Mutating a nanobody against phosphoribosylanthranilate isomerase

The target, phosphoribosylanthranilate isomerase from Cytophagia: MPIVLEEIMMLKTRVKVSAIDNLSDARYCAGMGVDWLGFALHNMPLDKYKEIRNWLSGVEVVAELSGVSADQMKEIVQNYAPDWIEVDSRAQLPRLLELDIPKMMRVNIDTDNLPALFATAAPYVNYFLLVADSPDSLLGMEAQIETWAAQYPVILGLELPEEDLEEWVEQSSIQGIGLTAGQEDRPGFRDFTDLMSILEKLETE

The starting nanobody: QLQLVESGGGLVQAGGSMRLSCAASRNADILFMGWHRQAPGKQRELVAKIFRTNGAYADSVKGRFTISRDNTKNTVYLQMNSLKVEDTAVYYCAAELRREPGSYWGQGTQVTVSS

Predicted starting complex, target first:
Amino acid sequence: MPIVLEEIMMLKTRVKVSAIDNLSDARYCAGMGVDWLGFALHNMPLDKYKEIRNWLSGVEVVAELSGVSADQMKEIVQNYAPDWIEVDSRAQLPRLLELDIPKMMRVNIDTDNLPALFATAAPYVNYFLLVADSPDSLLGMEAQIETWAAQYPVILGLELPEEDLEEWVEQSSIQGIGLTAGQEDRPGFRDFTDLMSILEKLETE
Amino acid sequence: QLQLVESGGGLVQAGGSMRLSCAASRNADILFMGWHRQAPGKQRELVAKIFRTNGAYADSVKGRFTISRDNTKNTVYLQMNSLKVEDTAVYYCAAELRREPGSYWGQGTQVTVSS
Repeated sequence: MPIVLEEIMMLKTRVKVSAIDNLSDARYCAGMGVDWLGFALHNMPLDKYKEIRNWLSGVEVVAELSGVSADQMKEIVQNYAPDWIEVDSRAQLPRLLELDIPKMMRVNIDTDNLPALFATAAPYVNYFLLVADSPDSLLGMEAQIETWAAQYPVILGLELPEEDLEEWVEQSSIQGIGLTAGQEDRPGFRDFTDLMSILEKLETE
Repeated sequence: QLQLVESGGGLVQAGGSMRLSCAASRNADILFMGWHRQAPGKQRELVAKIFRTNGAYADSVKGRFTISRDNTKNTVYLQMNSLKVEDTAVYYCAAELRREPGSYWGQGTQVTVSS
């Protein structure tokens, strides 16, 4: 029997899913209409990555290179050929200009002088992925996040309460949301079951 | 299939002003529109780019150049004030799409600043 491809779902906003480390999760997210899949490529064997990548279409791959030197980032881009890189260091950005690859910058909401970081990094990057170490960092920050998202291309990677999710998607200036496929070394990450629940809530009609 | 059509450019004296325009031929999922320049013997460099109404600038032009967008969202302008001889270059309009790597480019317009 020939395999019939199912229609890809459409989501109410653009979605980046971080920390993908297996084919099953990658295919589920792609089938749900997720826009970006993040892989810690410096921690993934090239053969494993190629095996997963061969089964993906309609989605963009992000090399999540937190804590990686600029020279190592260049080597990973050359060998893994991701569609994007995600970096966390403003100081490295000028050295990465020679890479003709779109960039996301992961930015913690608790960063000192965050407006200056946005302003000085903006020439180098396509999106800011705004994250937090704790869900409590969101408290009282809604107006400030909207102010930033109106000025800079922000993907909101904070763990939003599900009841607030549609309001953020429909009524804010954010360019998308960031979710995670699973537990990593970051406190407050949701598991994959929570991810699936959120994606189902974001499905269009 | 996105086409970028530039206008403006030409000869201007140092200290003078000039305005460049760039129109996109159709709506697209554009993340940025902006300007790059290439002086003789140098690599192409970012001058300015705009997200919605917020401009980002190279250090060499900050405070002298202003990027802005028409209310129709398909046209971007570069107002260049206090021009210097080192601003002499071919200026290229560029657009970057949200989901695709790479950029779309105009044909370029010459800006020459005479002393």

The site on the target includes two helical stretches, Ala122 to Tyr124 and Ala149 to Gln151, and the strand residues Glu60, Trp84 and Tyr127. Loops supply charged groups (Arg14, Asp35, Asp83), polar ones (Asn126, Ser173, Gln175) and rings (Pro102, Tyr152, Pro153). Residues are numbered sequentially along each chain, without an antibody numbering scheme.

All structures and outcomes here are computed predictions, and none has been measured. Each trial mutates the working design, the best one so far, and is judged against it. Mutations are carried forward only when they bring a predicted gain.

1. K49V, F51Q and R99E together give a large predicted loss. In the starting binder, Lys49 hydrogen-bonds to the target backbone at Ala122, Pro123 and Val125, Phe51 lies against the target's Gln151, Tyr152, Pro153 and Gln175, and Arg99 forms a salt bridge with target Asp35. The variant cannot be placed reliably, and no single mutation can be blamed.

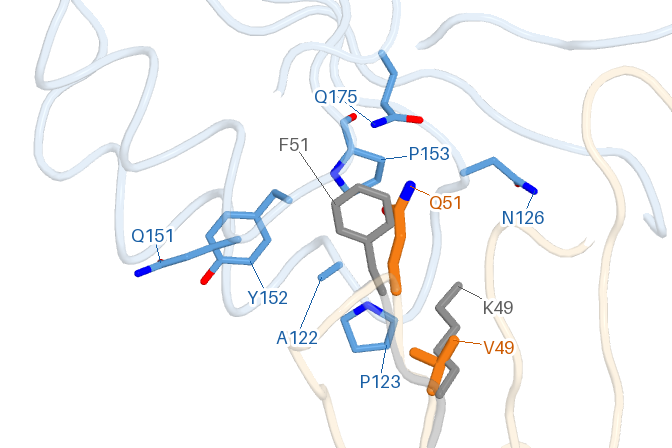
F51Q and K49V laid onto the earlier pose near target Pro123 and Tyr152, with old side chains gray, new ones orange and target residues blue. In every panel, a dashed line is a polar contact in that particular model; only those that persist from model to model count as bonds in the text.

2. L31I, in CDR1, is predicted to bind better. Leucine rests against target Asn126 and Tyr127, whereas isoleucine, which branches closer to the backbone, only grazes Arg14, Tyr127 and Gln175. These lighter contacts do not explain the gain. Ile31 enters the working design.

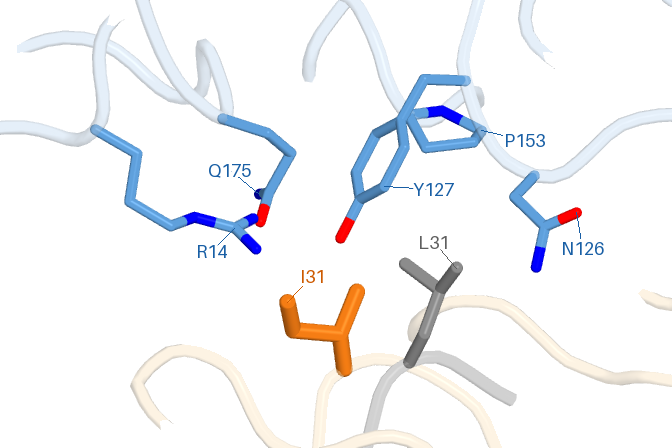
L31I beside target Arg14, Asn126, Tyr127 and Gln175.

3. P101S, in CDR3, is predicted to be neutral. Proline just reaches target Glu60, while the small, polar serine sits more firmly against it, and binder Arg99 gains a salt bridge to target Asp35. The added contacts bring no clear advantage, so Pro101 stays.

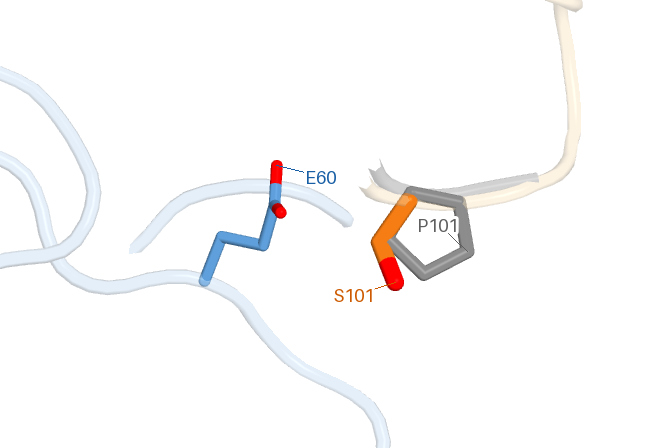
P101S next to target Glu60.

4. I31Y, F32M and Y57I make a far poorer predicted binder. Of the three binder residues replaced, Phe32 is the most engaged, lying against target Asn126, Tyr127 and Pro153. Ile31 makes only light contact, and Tyr57 in CDR2 brushes target Pro123. With no dependable pose for the variant, their contributions cannot be separated.

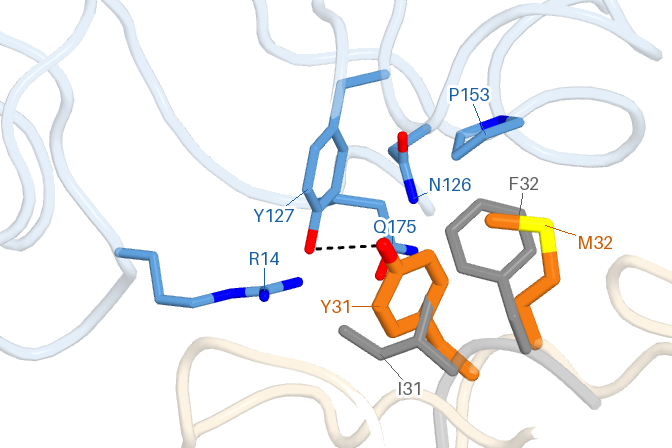
I31Y and F32M near target Asn126, Tyr127 and Pro153.

5. I31L, R52A and R99N are predicted to be strongly deleterious. Binder Arg52 hydrogen-bonds to the target backbone at Ala149 and Ser173, and binder Arg99 does the same at Leu11. Shorter side chains may be unable to span those distances, but the variant's position is uncertain, and it also undoes the favorable L31I.

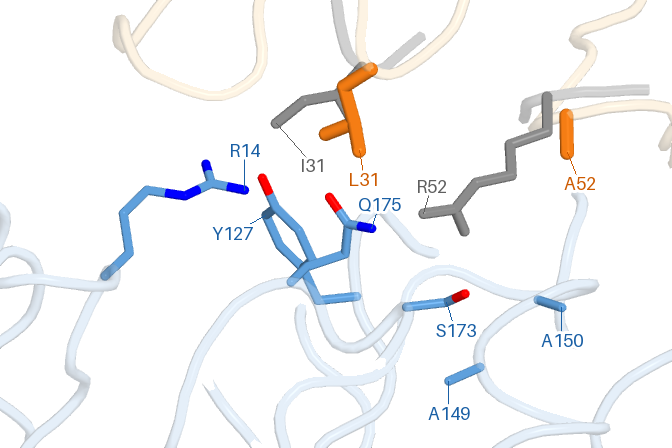
R52A and I31L with target Tyr127, Ala149, Ala150 and Ser173.

6. E96S alone brings a large predicted loss. Glu96, in the binder's CDR3, hydrogen-bonds to target Asn126 and Tyr127. Serine keeps no consistent contact, and binder Arg98 no longer rests on target Arg14. In this setting, the reach of glutamate and its hydrogen-bond-accepting carboxylate probably help hold the loop in place.

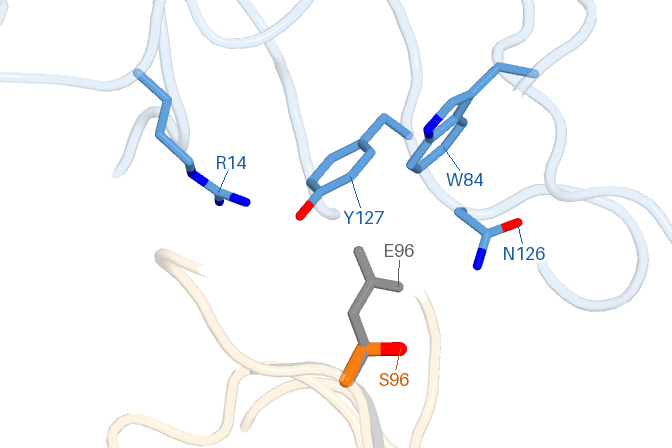
E96S near target Arg14, Trp84, Asn126 and Tyr127.

7. A56F, in CDR2, yields a predicted gain. Alanine already sits against target Ala122 and Pro123, and phenylalanine keeps both contacts while extending to Tyr152. The likely benefit is that a larger nonpolar side chain covers more of the surface offered by the proline and tyrosine rings. The working design now carries Ile31 and Phe56.

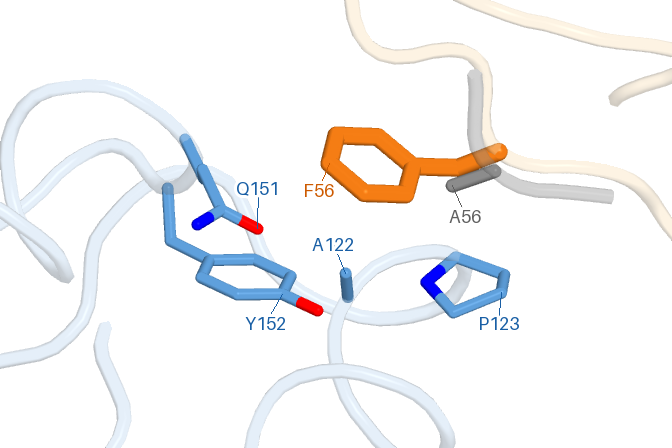
A56F beside target Ala122, Pro123 and Tyr152.

8. With I31Y, N54Q and F56I, the nanobody is predicted to bind much worse. The mutations enlarge binder residue 31, lengthen the amide that hydrogen-bonds to the backbone of target Gln151, and remove the ring that reaches target Tyr152. Any of these could matter, and no trustworthy pose emerges to distinguish them.

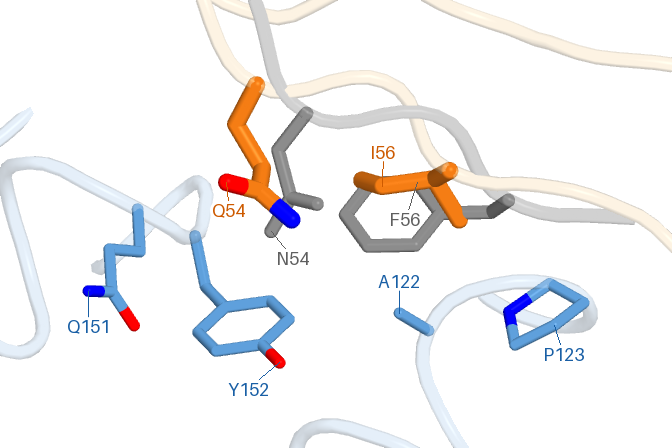
F56I and N54Q near target Pro123, Gln151 and Tyr152.

9. I31P is a far poorer predicted binder. Isoleucine lightly touches target Arg14, Tyr127 and Gln175, and proline retains only the touch on Gln175. That seems a small change for so large an effect, so proline may also distort CDR1 by restricting its backbone and removing an amide hydrogen.

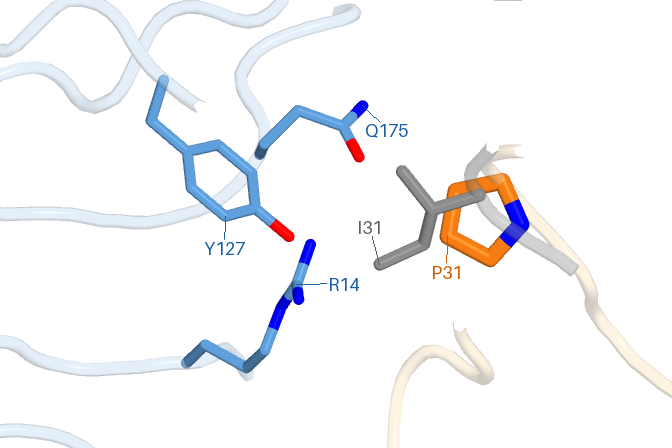
I31P with target Arg14, Tyr127 and Gln175.

10. K49H, in CDR2, causes a large predicted loss. Lysine lays its chain along target Pro123 and donates hydrogen bonds to the backbone of Ala122 and Val125. The variant has no reliable placement, but histidine, being shorter, stiffer and mostly uncharged, plausibly cannot serve those carbonyls as the lysine amine does.

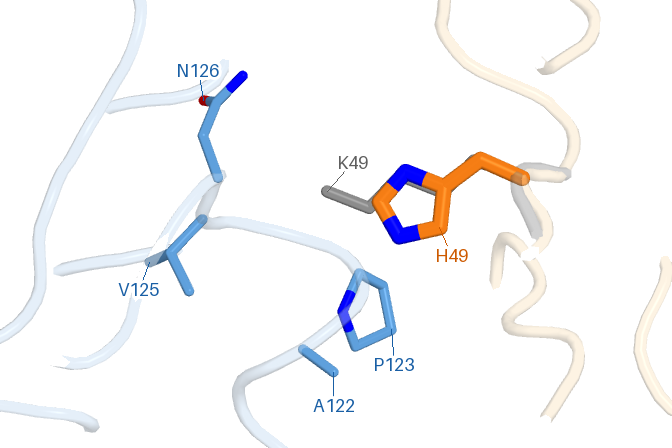
K49H laid onto the earlier pose, with target Ala122, Pro123 and Val125.

11. F51M is predicted to bind much worse. The binder's Phe51 ring, in CDR2, fits against target Gln151, Tyr152, Pro153 and Gln175, and with methionine the complex is no longer modelled with confidence. Since methionine is also nonpolar, the patch appears to need the flat, rigid shape of the ring as well.

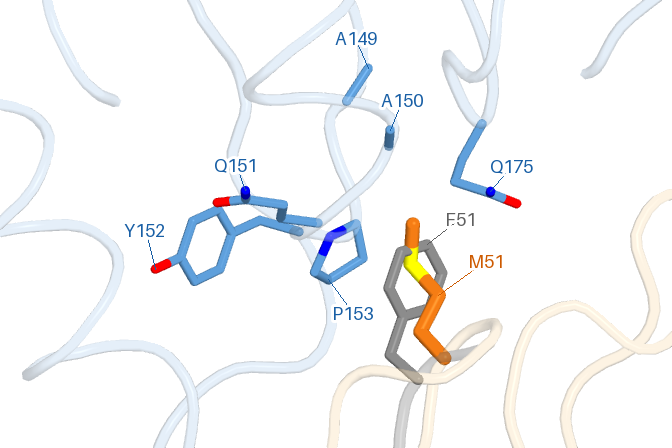
F51M among target Gln151, Tyr152, Pro153 and Gln175.

12. P101T is predicted to be deleterious. Threonine, like proline, only skims target Glu60, so the contacts offer no explanation. Serine was tolerated here in trial 3, which hints that threonine's extra methyl group suits this part of CDR3 less well.

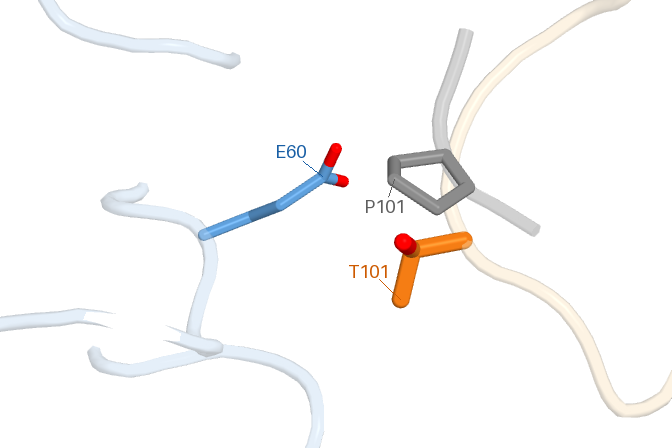
P101T next to target Glu60.

13. F51W produces a large predicted loss. Tryptophan keeps the phenylalanine's partners and adds target Ala150, but binder Arg52 loses its hydrogen bond to the backbone of target Ser173. The bigger ring may crowd its neighbors. Taken with F51M, this suggests that the position depends closely on size and shape.

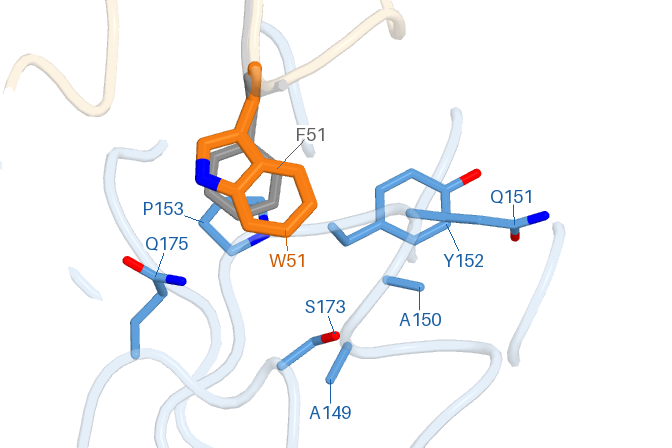
F51W with target Ala150, Tyr152, Pro153 and Ser173.

14. I31L, E96S and E100S together are predicted to be neutral. Binder Leu31 settles against target Asn126 and Tyr127, Ser96 trades a hydrogen bond to target Asn126 for a faint touch, and Ser100 brushes target Glu60 and Trp84 where glutamate had no lasting contact. Binder Arg98 gains a backbone hydrogen bond to target Tyr127, while binder Arg52 and Arg99 lose their bonds to the target backbone. E96S was very costly alone, so the altered surroundings apparently compensate. The working design is unchanged.

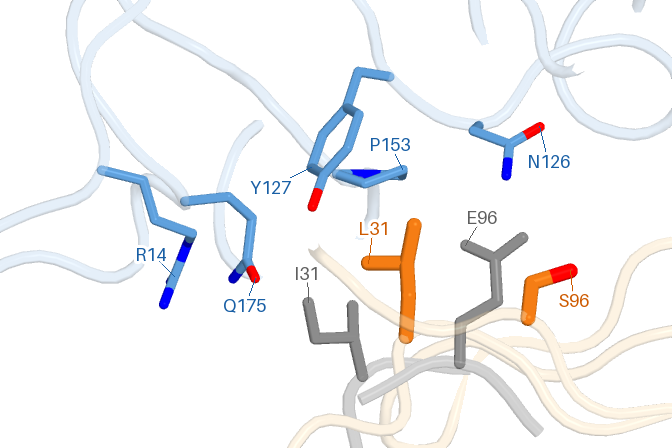
I31L and E96S near target Asn126 and Tyr127.

15. I31L by itself is a predicted loss. Leucine presses on target Tyr127 and Pro153, and binder Arg99 comes to rest on target Arg14, but binder Phe32 loses its contact with Tyr127. The two CDR1 neighbors may compete for the same surface. As in trial 2, isoleucine fares better despite touching the target less.

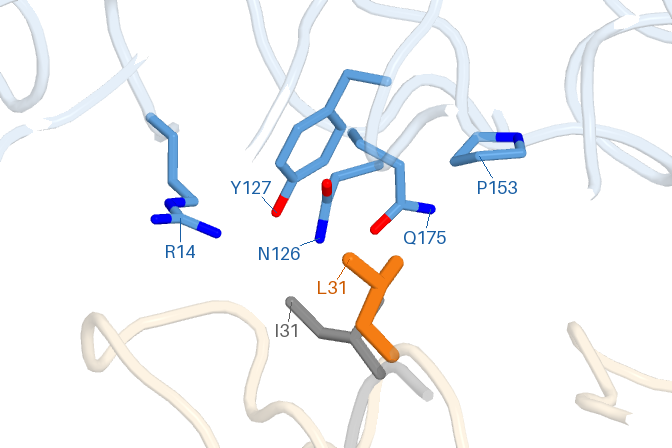
I31L beside target Arg14, Tyr127 and Pro153.

16. F51M, R52G and F56G are predicted to be strongly deleterious. CDR2 gives up both rings that meet target Tyr152, along with the arginine that bonds to the backbone of target Ser173, and no convincing pose remains. F51M was damaging alone, so the cost of the glycines cannot be read from this trial.

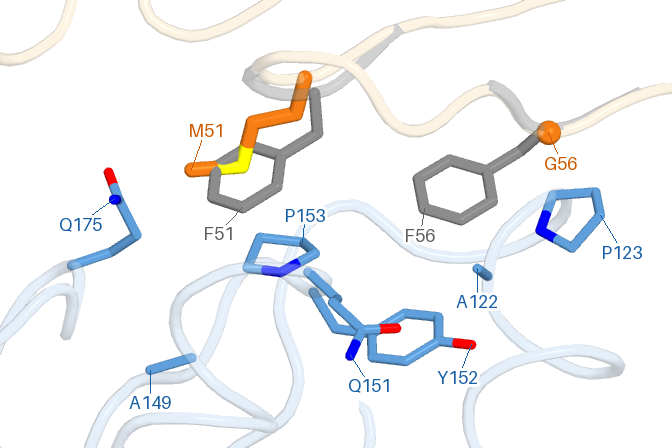
F51M and F56G laid onto the earlier pose, with target Pro123, Tyr152 and Pro153.

17. I31S makes a far poorer predicted binder. Serine grazes the same target residues as isoleucine, but other contacts shift. Binder Arg52 loses its bond to target Ser173, and binder Arg98 leaves target Arg14. Neither separating those like charges nor a new backbone hydrogen bond from binder Gly102 to target Glu60 makes up for the change. Nonpolar bulk at position 31 may support the surrounding loops.

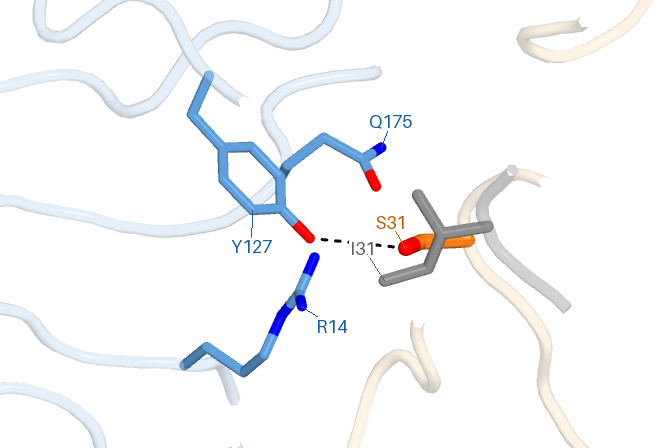
I31S with target Arg14, Tyr127 and Gln175.

18. I31L, F32M and P101S together are predicted to be beneficial, and all are kept. Binder Leu31 now lies against target Asn126, Tyr127, Pro153 and Gln175, while Met32 meets Asn126 in place of the phenylalanine's contacts with Tyr127 and Pro153. Where proline hardly reached the target, Ser101 hydrogen-bonds to its Glu60 through both backbone and side chain and nestles against its Asp83, Trp84 and Pro102. Binder Lys49 and Arg98 also gain hydrogen bonds, to target Pro123 and Tyr127 respectively. Methionine may leave room for leucine, but the credit belongs to the combination: I31L alone was unfavorable, P101S alone was neutral, and F32M was never isolated.

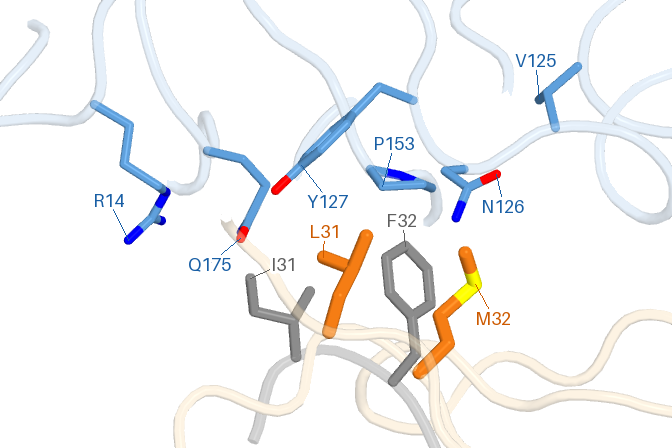
I31L and F32M among target Asn126, Tyr127, Pro153 and Gln175.

The design from trial 18 is the best overall: QLQLVESGGGLVQAGGSMRLSCAASRNADILMMGWHRQAPGKQRELVAKIFRTNGFYADSVKGRFTISRDNTKNTVYLQMNSLKVEDTAVYYCAAELRRESGSYWGQGTQVTVSS

It differs from the start by F32M, A56F and P101S, with position 31 back at leucine. It is predicted to bind far better than the starting nanobody, and its interface is modelled with confidence.

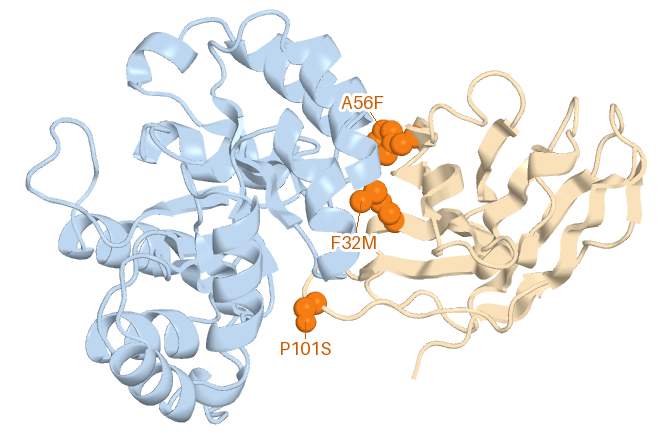
The final complex, with the target pale blue, the binder pale orange and the F32M, A56F and P101S side chains as orange spheres.

For this target, the predictions favor a binder anchored by CDR2. Position 49 calls for lysine, a long hydrogen-bond donor that reaches the target backbone around Pro123 and Val125. Position 51 calls for phenylalanine against target Tyr152 and Pro153, and another phenylalanine at 56 bridges target Pro123 and Tyr152. Binder Arg52 and Asn54 are reasonable to keep, though neither was changed alone.

In CDR1, the predictions favor a branched nonpolar residue at 31, chosen with its neighbors: isoleucine alongside Phe32, or better, leucine together with Met32 and Ser101. In CDR3 they favor Glu96 bonding to target Asn126 and, in that same combination, a small hydroxyl side chain at 101 facing target Glu60. They disfavor histidine at 49, methionine or tryptophan at 51, proline or serine at 31, threonine at 101, and serine at 96 as a lone mutation.